Biochemist: The target is the Peptidase S24/S26A/S26B/S26C domain-containing protein from Candidatus Kaiserbacteria, and the starting binder is a nanobody. Residues are numbered straight along each chain as shown, not by an antibody scheme.
Target sequence: MGKVFNVMKDETNDRPLDIHDYLVKHPASTFFMKMEGDGPEGSGIEEGDVLVVDRSVTAKRGSIVVMTEDGELKVTKFPSSDDSAESSLWGVVIGLLRNF
Starting nanobody: QVQLQESGGGLVQAGGSLRLSCAASGTGLIILSMGWYRQAPGKERELVASIRIGGRTEYADSVKGRFTISRDNAKNTVYLQMNSLKPEDTAVYYCAVTASNSVRGSSRYDYWGQGTQVTVSS

Modelled complex:
């Protein structure tokens, strides 16, 4: 029994889109991370979402980012208004996967 | 799953040095902390040194100033430089890793190496 994965088709050659190649631009710096709890207000990120995080991407104003804080990871909007002296930028959320 | 490969133990004279290495490999998990514990015969396993994501380190009082933990993020490898070794440092040293596949959550998975013997003779 075979299954064909076909999420989207390339307009020019009618081949199935490879979701991994579409989403992951820098494989060595990209991580898939499950969201526990909801993300920042207005981000649309919810419990159970899988975040695609790239550590090589430069954050811009408005980026959703993963920060380190006291040995833990948290998600916030860049630039962060958090006042922890131990917070530092870990990576930029470049995509989101959600199962219903 | 995280798999750990330890190296660098052995026999050394008091006052000498050794460097332990632990390389972590695996997919799907983010390493939150790496470090070493040790267990001497008849004693409980104790923390020696750890380094957390973000760079914060912790050391047992008995090794401060003599041992240095460091991490090569590109290789997911942690090192323990052990200087001025004493017979009391004799133990099996275990690499330990805490990992997660989530953010903001409490899901944590602990992994342990097979252990490497460090013996310090007087």
């Amino acid at each position: 029994m075979g299954k064909v994965f076909n999420v989207m088709k390339d307009e020019t050659n009618d081949r199935p889109l490879d979701i991994h190649d579409y989403l992951v631009k820098h494989p060595a710096s990209t991580f898939f991370m499950k969201m526990e709890g909801d993300g920042p207000e207005g981000s649309g990120i919810e419990e159970g979402d899988v975040l695609v995080v790239d550590r090589s991407v430069t954050a811009k104003r408005g980026s959703i980012v993963v920060m380190t804080e006291d040995g833990e990871l948290k998600v916030t909007k860049f630039p962060s208004s958090d006042d922890s002296a131990e917070s530092s930028l870990w990576g930029v959320v470049i995509g989101l996967l959600r199962n219903f | 799953q995280v798999q750990l490969q330890e190296s660098g133990g052995g026999l050394v004279q008091a006052g000498g040095s050794l460097r332990l290495s632990c390389a972590a490999s695996g997919t799907g998990l983010i390493i939150l902390s790496m470090g070493w514990y040790r267990q001497a015969p008849g004693k409980e396993r104790e923390l020696v040194a750890s380094i957390r994501i973000g760079g914060r380190t912790e050391y047992a009082d008995s090794v401060k100033g003599r041992f240095t933990i460091s991490r090569d993020n590109a290789k997911n490898t942690v090192y323990l430089q052990m200087n001025s070794l004493k017979p009391e440092d004799t133990a099996v040293y275990y690499c330990a890793v805490t990992a997660s596949n989530s953010v903001r959550g409490s899901s944590r998975y602990d992994y342990w190496g097979q252990g490497t013997q460090v013996t310090v003779s007087s």
Everything we say about structure or binding comes from computation, not measurement, and may be mistaken. Round 1 is p.Arg104Asn, in CDR3. How does it affect the favourability of binding?

Structural biologist: It goes up, by prediction, so Asn104 joins the best design so far. Arg104 packs against the target's Met35 and Lys74, pairs backbone to backbone with Leu73, and its side chain hydrogen-bonds to the backbone of Val75. Asn104 keeps both hydrogen bonds and the Met35 contact, but packs on Val75 instead of Lys74. A likely reason is charge: arginine and the target's lysine are both positive, and asparagine is neutral.

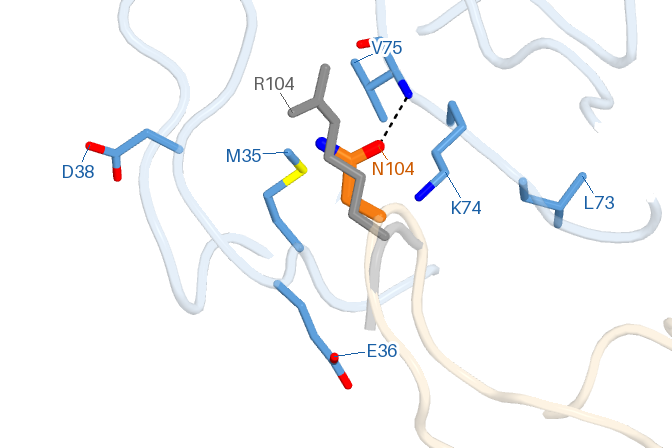
Close-up of p.Arg104Asn, with the old side chain in gray, the new one in orange and the target's Met35, Glu36, Asp38, Leu73, Lys74 and Val75 in blue. In every panel, a dashed line is a polar contact in that particular model; the text follows the consensus of the predictions, so the two can differ.

Biochemist: Round 2 moves to CDR1 with p.Ile30Pro. Keep, cut, or indifferent?

Structural biologist: Keep; predicted binding improves, and Pro30 is carried forward alongside Asn104. Ile30 sits against a greasy patch of the target made by Phe31, Met33, Leu73 and Trp90. Pro30 touches the same four residues, so the contacts alone don't explain the gain. Proline is still nonpolar, which suits the patch, and its rigid ring may help hold the loop in shape.

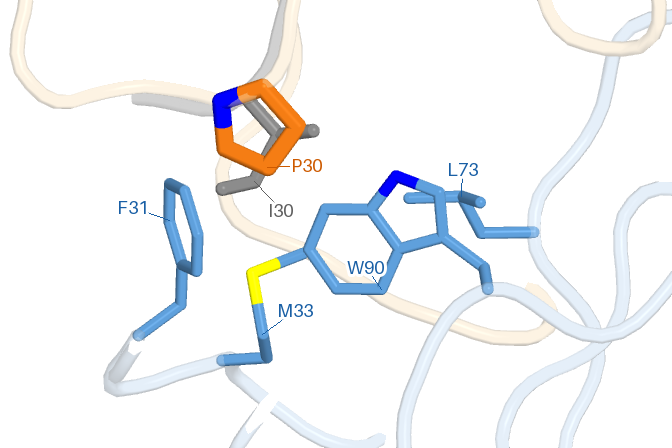
Close-up of p.Ile30Pro beside the target's Phe31, Met33, Leu73 and Trp90.

Biochemist: Round 3 is p.Ser102Lys, back in CDR3. Does it strengthen or weaken the complex with the target?

Structural biologist: Neither, according to the model; binding comes out about the same, and the best design so far keeps Ser102. That serine packs on the target's Lys34 and Glu36 and hydrogen-bonds to Glu36. Lys102 packs on the same pair and forms a salt bridge with Glu36. One polar link to the acid replaces another, which may be why little changes.

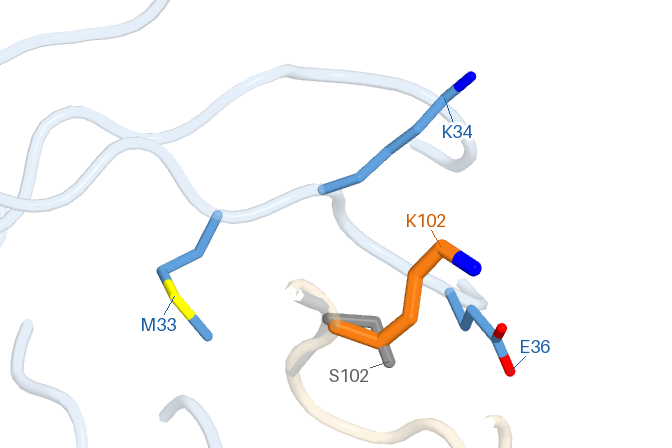
Close-up of p.Ser102Lys with the target's Met33, Lys34 and Glu36.

Biochemist: Round 4 is p.Gly105Ser, a little further along CDR3. Is binding impaired?

Structural biologist: Yes, impaired, in the prediction, so Gly105 stays. The glycine only grazes the target's Glu36 and Glu72. Ser105 packs on Glu36, but two neighbours let go of that same residue: Ser102 loses its hydrogen bond, and so does the backbone of Ser106. The new contact probably doesn't repay those losses.

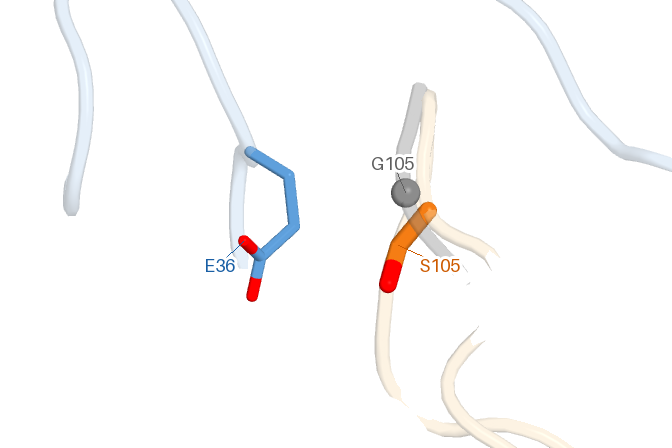
Close-up of p.Gly105Ser and the target's Glu36.

Biochemist: Round 5 puts a larger, greasy side chain at the same place: p.Gly105Leu. Tell me plainly whether it helps or harms.

Structural biologist: It harms, and the predicted drop is large. The best design so far is unchanged. Leu105 makes only a glancing contact with the target's Glu36, no better than glycine did, and the binder's Asn104 no longer packs on Lys74. A nonpolar side chain has little to offer a charged glutamate, which fits the result.

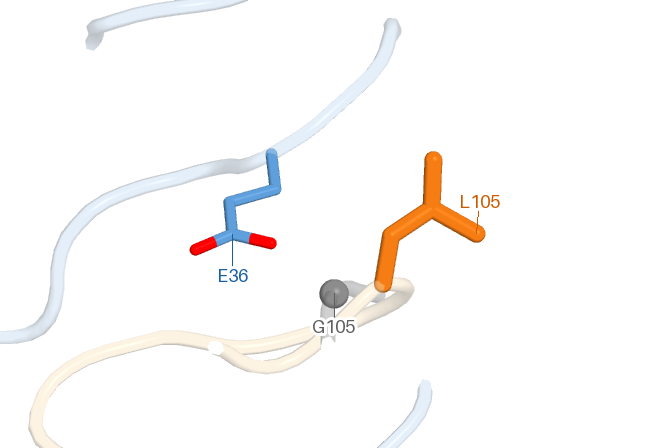
Close-up of p.Gly105Leu and the target's Glu36.

Biochemist: Round 6 tries an aromatic there, p.Gly105Tyr. What happens to the favourability of binding?

Structural biologist: It goes down, far down, by the model's estimate, and Gly105 is retained. Tyr105 does pack on the target's Glu36, and the backbone of Asn104 gains a hydrogen bond to Lys74. Against that, Arg52 loses its salt bridge with Asp70, the backbone of Ser106 loses its hydrogen bond to Glu36, and Asn104 stops packing on Lys74. Tyrosine's bulk may be disturbing the neighbouring contacts.

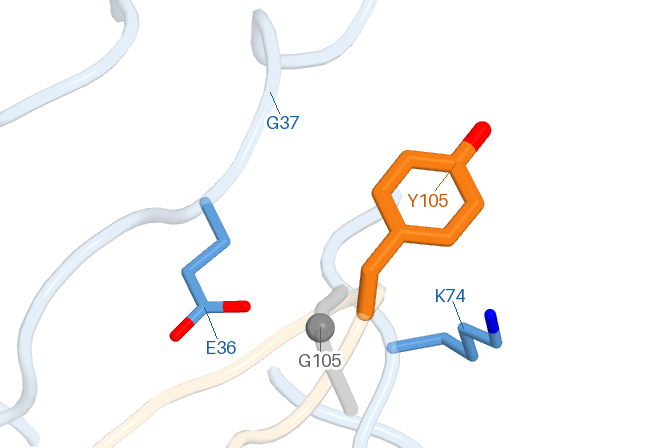
Close-up of p.Gly105Tyr with the target's Glu36, Gly37 and Lys74.

Biochemist: Round 7 combines three CDR3 mutations: p.Ser100Thr, p.Ser102Lys and p.Gly105Ser. Keep, cut, or indifferent?

Structural biologist: Keep; binding is predicted to improve, and all three go into the best design so far. Thr100 lightly touches the target's Met33 and Leu73, where Ser100 reached only Met33. Lys102 now just grazes Met33, Lys34 and Glu36, while Ser105 both packs on Glu36 and hydrogen-bonds to it. There are costs: Arg52 and Arg56 lose salt bridges with Asp70, though Arg52 still packs there, and the backbone of Ser106 loses its bond to Glu36. The contacts don't settle why the sum is favourable. Lys102 alone was neutral and Ser105 alone was harmful, so the benefit may depend on the combination or on Thr100, which wasn't tried by itself.

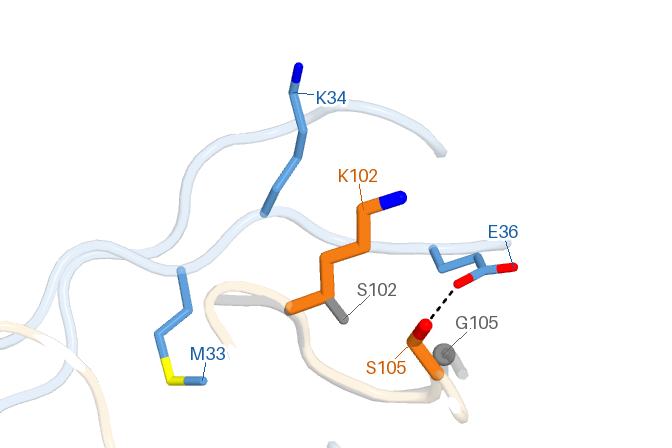
Close-up of p.Ser102Lys and p.Gly105Ser with the target's Met33, Lys34 and Glu36.

Biochemist: Round 8 spans two loops: p.Leu29Asp and p.Leu32Pro in CDR1, and p.Arg52Pro in CDR2. Does the set strengthen or weaken the complex?

Structural biologist: It weakens it severely, as predicted, and none of the three is kept. Beforehand, Leu29 brushes the target's Phe31, Leu32 packs on Leu73, and Arg52 packs on Asp70 and Gly71 while its side chain hydrogen-bonds to the backbone of Asp70. The model can't place the variant reliably, so there are no new contacts to compare. Losing Arg52's long polar side chain could contribute, but the three effects can't be separated.

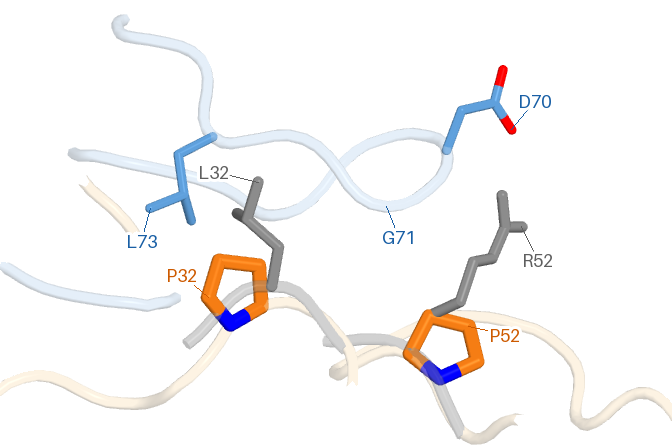
Close-up of p.Arg52Pro and p.Leu32Pro, laid onto the earlier design's pose, with the target's Asp70, Gly71 and Leu73.

Biochemist: Round 9 is p.Thr100Leu in CDR3. Is binding impaired by it?

Structural biologist: Yes, and badly, if the prediction holds. Thr100 remains. It only skims the target's Met33 and Leu73, both nonpolar, so a greasy leucine might look like a natural fit. Yet the model finds no dependable placement for the variant, and the contacts can't say why. Leucine is bulkier than threonine and lacks its hydroxyl; either could matter.

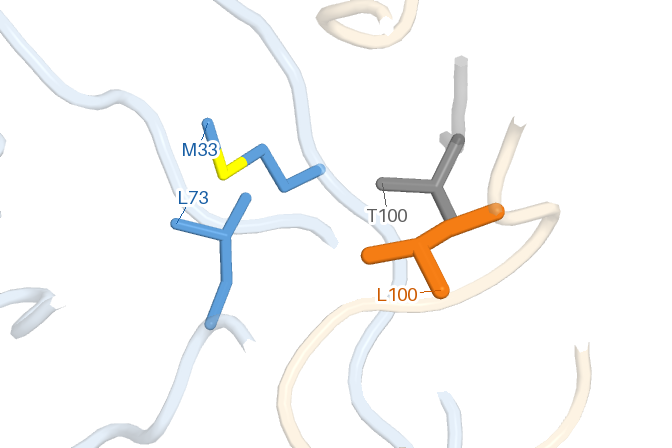
Close-up of p.Thr100Leu with the target's Met33 and Leu73.

Biochemist: Round 10 puts a positive charge near the target's acids, with p.Ser105Lys. Does it help or harm?

Structural biologist: It harms; the computed loss is large, and Ser105 stays. Lys105 still packs on the target's Glu36 but gives up serine's hydrogen bond, and no salt bridge appears in its place. Lys102 gains packing on Glu36, while Arg52 loses its packing on Asp70 and Asn104 its packing on Lys74. Opposite charges attract, but here that pull doesn't seem to make up for what is lost.

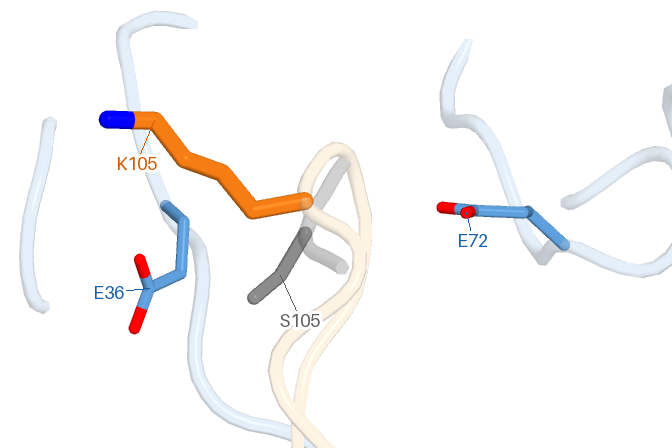
Close-up of p.Ser105Lys with the target's Glu36 and Glu72.

Biochemist: Round 11 pairs p.Gly54Asp in CDR2 with p.Ser105Asn in CDR3. Which way does the favourability of binding move?

Structural biologist: Down, the model suggests, so both are dropped. On paper the contacts look good. Gly54 barely meets the target's Thr68, whereas the Asp54 side chain hydrogen-bonds to the backbone of Gly71. Asn105 keeps serine's packing and hydrogen bond with Glu36. Arg52 trades its hydrogen bond to the backbone of Asp70 for a salt bridge with that residue. Nothing here explains the decline, and the pair can't be untangled.

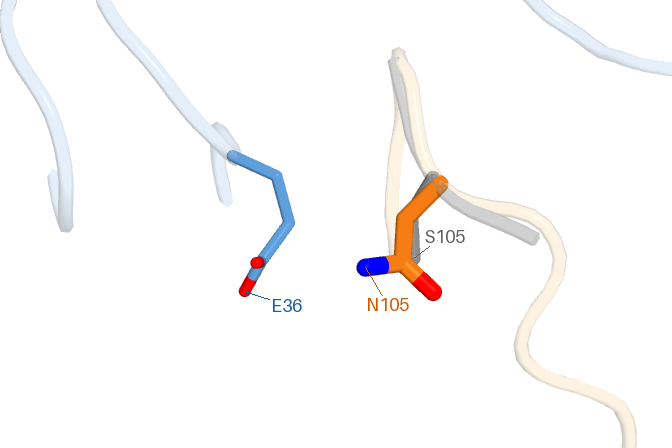
Close-up of p.Ser105Asn and the target's Glu36.

Biochemist: Round 12 takes p.Leu29Phe in CDR1 together with p.Asn104Arg and p.Ser105Gly in CDR3. Keep, cut, or indifferent?

Structural biologist: Cut; predicted binding worsens greatly, and the best design so far stands. Phe29 brushes the target's Phe31 just as Leu29 did. Arg104 keeps its packing on Met35 and Lys74 and its backbone pairing with Leu73, but its side chain now bonds to the backbone of Asp38 rather than Val75. Gly105 loses serine's hydrogen bond to Glu36. Arg56 does regain a salt bridge with Asp70. The lost serine bond may contribute, though no single mutation can be blamed.

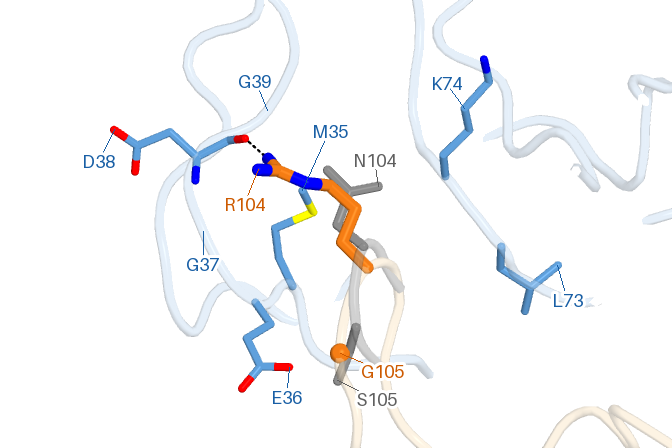
Close-up of p.Asn104Arg and p.Ser105Gly with the target's Met35, Glu36, Gly37, Asp38, Gly39, Leu73 and Lys74.

Biochemist: Round 13 is p.Thr100His with p.Val103Ile, both in CDR3. Does the pair strengthen or weaken the complex?

Structural biologist: It weakens it, by a wide margin in the prediction, so Thr100 and Val103 remain. Val103 packs among the target's Met33, Met35, Val66 and Val75, with backbone pairing to Lys34 and Glu36. Ile103 keeps all that and adds Lys34, Leu73 and Lys74. His100 grazes only Met33, and Ile53 and Asn104 lose some packing. More contact at 103 clearly doesn't guarantee a better score for the whole; the extra size may strain a snug fit, but histidine could equally be responsible.

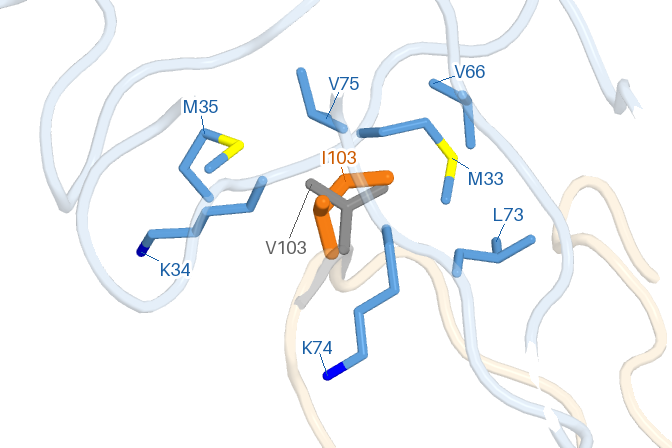
Close-up of p.Val103Ile with the target's Met33, Lys34, Met35, Val66, Leu73, Lys74 and Val75.

Biochemist: Round 14 is p.Asn101Ile in CDR3. Is binding impaired?

Structural biologist: Yes, heavily, by the model's reckoning, and Asn101 is kept. Its link to the target is a backbone-to-backbone hydrogen bond with Lys34, which Ile101 retains. The only listed loss is Arg52's packing on Gly71, too little to account for such a fall. Swapping a polar side chain for a greasy one may upset the loop itself, but that is a guess.

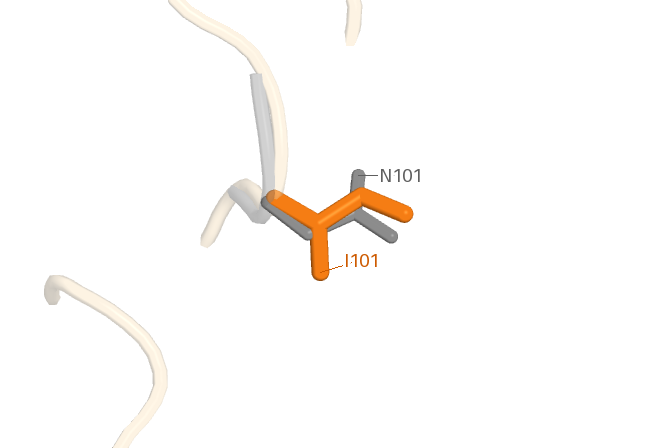
Close-up of p.Asn101Ile, where no target residue is close enough to be drawn.

Biochemist: Round 15 is p.Val103Asn. Does it help or harm the binder?

Structural biologist: It harms, with a large predicted loss, and Val103 holds its place. The valine is surrounded by the target's Met33, Met35, Val66 and Val75. Asparagine is polar and a poor match for such nonpolar company, which probably explains the fall. The model has no trustworthy position for the variant, so its contacts can't be read.

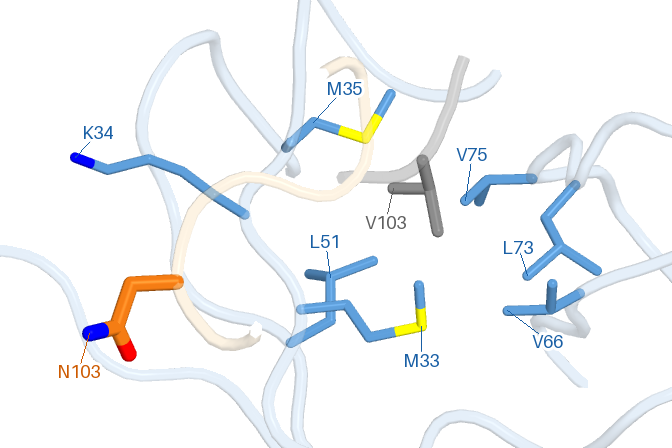
Close-up of p.Val103Asn, laid onto the earlier design's pose, with the target's Met33, Lys34, Met35, Leu51, Val66, Leu73 and Val75.

Biochemist: Round 16 tests p.Asn104Arg by itself. How does the favourability of binding respond?

Structural biologist: It drops sharply, again by prediction, so Asn104 stays. Asn104 packs on the target's Met35 and Lys74, pairs with Leu73 through the backbone, and reaches the backbone of Val75 with its side chain. With Arg104 the pose is too uncertain to interpret. The direction agrees with round 1, and repulsion from Lys74 remains a reasonable explanation.

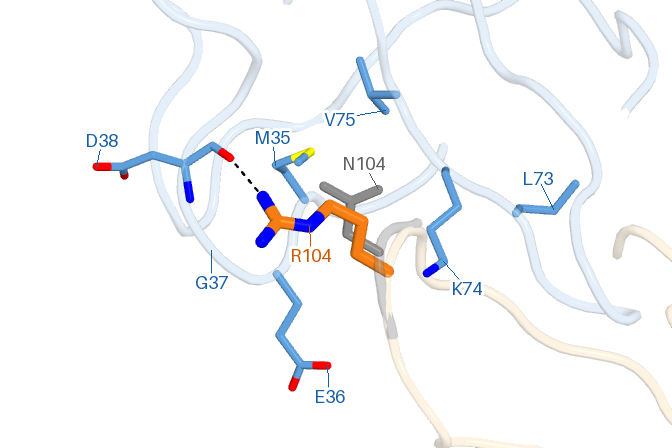
Close-up of p.Asn104Arg with the target's Met35, Glu36, Gly37, Asp38, Leu73, Lys74 and Val75.

Biochemist: Round 17 joins p.Arg52Tyr in CDR2 to p.Asp110Tyr in CDR3. Keep, cut, or indifferent?

Structural biologist: Keep; binding is expected to improve, and both mutations enter the best design so far. Arg52 packs on the target's Asp70 and Gly71 and hydrogen-bonds to the backbone of Asp70. Tyr52 keeps only the Gly71 packing, but Arg56 now forms a salt bridge with Asp70, so the acid still has a positive partner. That may offset the loss. Position 110 has no steady contact with the target before or after, and its share of the gain is unknown.

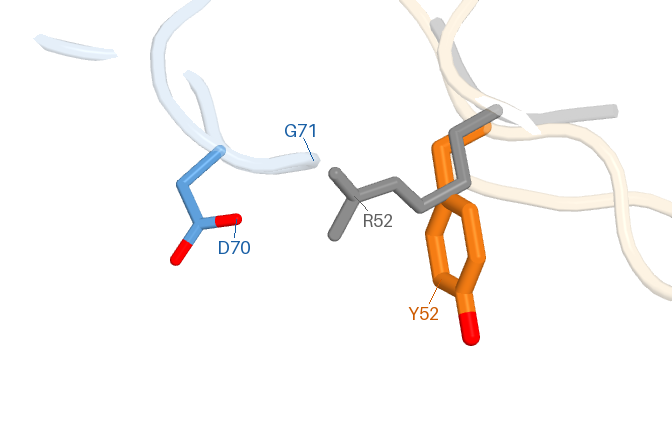
Close-up of p.Arg52Tyr with the target's Asp70 and Gly71.

Biochemist: Round 18 is p.Arg56Lys, in CDR2. Does it strengthen or weaken the complex?

Structural biologist: Neither; predicted binding is about level, and Arg56 stays. Both side chains form a salt bridge with the target's Asp70. Each carries a positive charge, which seems to be what matters here.

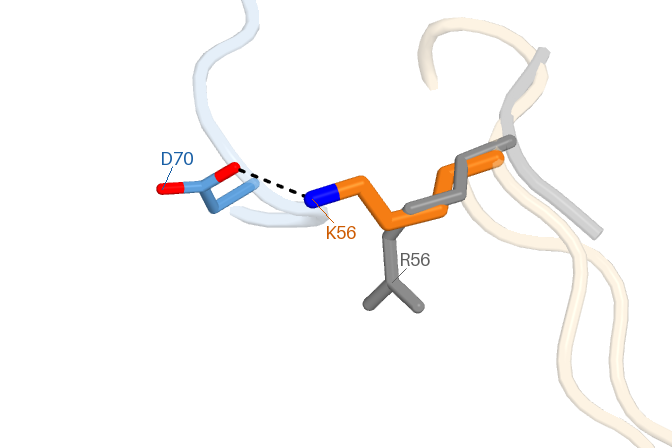
Close-up of p.Arg56Lys and the target's Asp70.

Biochemist: Which design comes out on top, then?

Structural biologist: The one from round 17, predicted to bind far better than the start. It carries p.Ile30Pro, p.Arg52Tyr, p.Ser100Thr, p.Ser102Lys, p.Arg104Asn, p.Gly105Ser and p.Asp110Tyr.
Best design overall: QVQLQESGGGLVQAGGSLRLSCAASGTGLPILSMGWYRQAPGKERELVASIYIGGRTEYADSVKGRFTISRDNAKNTVYLQMNSLKPEDTAVYYCAVTATNKVNSSSRYYYWGQGTQVTVSS

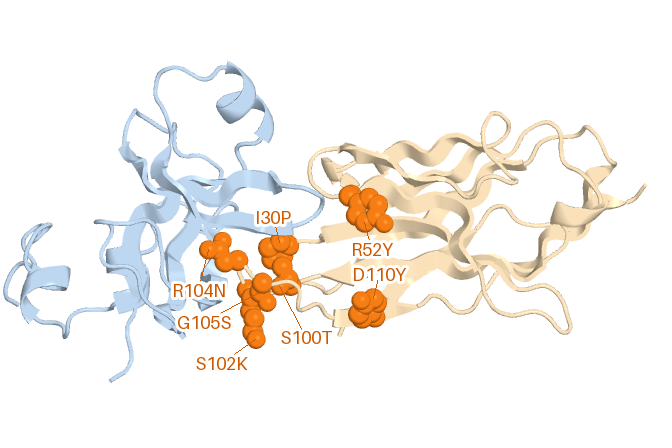
The whole final complex, with the target in pale blue, the binder in pale orange and the side chains that differ from the start as orange spheres.

Biochemist: So what does this target want from a binder?

Structural biologist: The predictions favor a nonpolar core with polar or charged groups around it. At the core, position 103 wants a compact nonpolar side chain: valine works, asparagine fails, and isoleucine remains in doubt because it was tried only with His100. Positions 30, 32 and 53 also meet the target's greasy surface, and proline suits position 30.

Around the core, position 104 favors neutral asparagine over arginine. Position 105 faces Glu36 and depends on context: serine does well with Thr100 and Lys102, but glycine was better before those changes. Leucine, tyrosine and lysine are best avoided there. Keep Asn101, and avoid leucine at 100.

For the target's acids, position 56 wants a positive charge, arginine or lysine, to meet Asp70. Arg108 forms a salt bridge with Glu72 and is worth keeping, though no substitute was tested. Tyr52 is favored only as tested with Tyr110, so its own value is open. The broader lesson is that added contacts don't reliably mean stronger predicted binding; size, polarity and the neighbouring residues have to suit the site as well.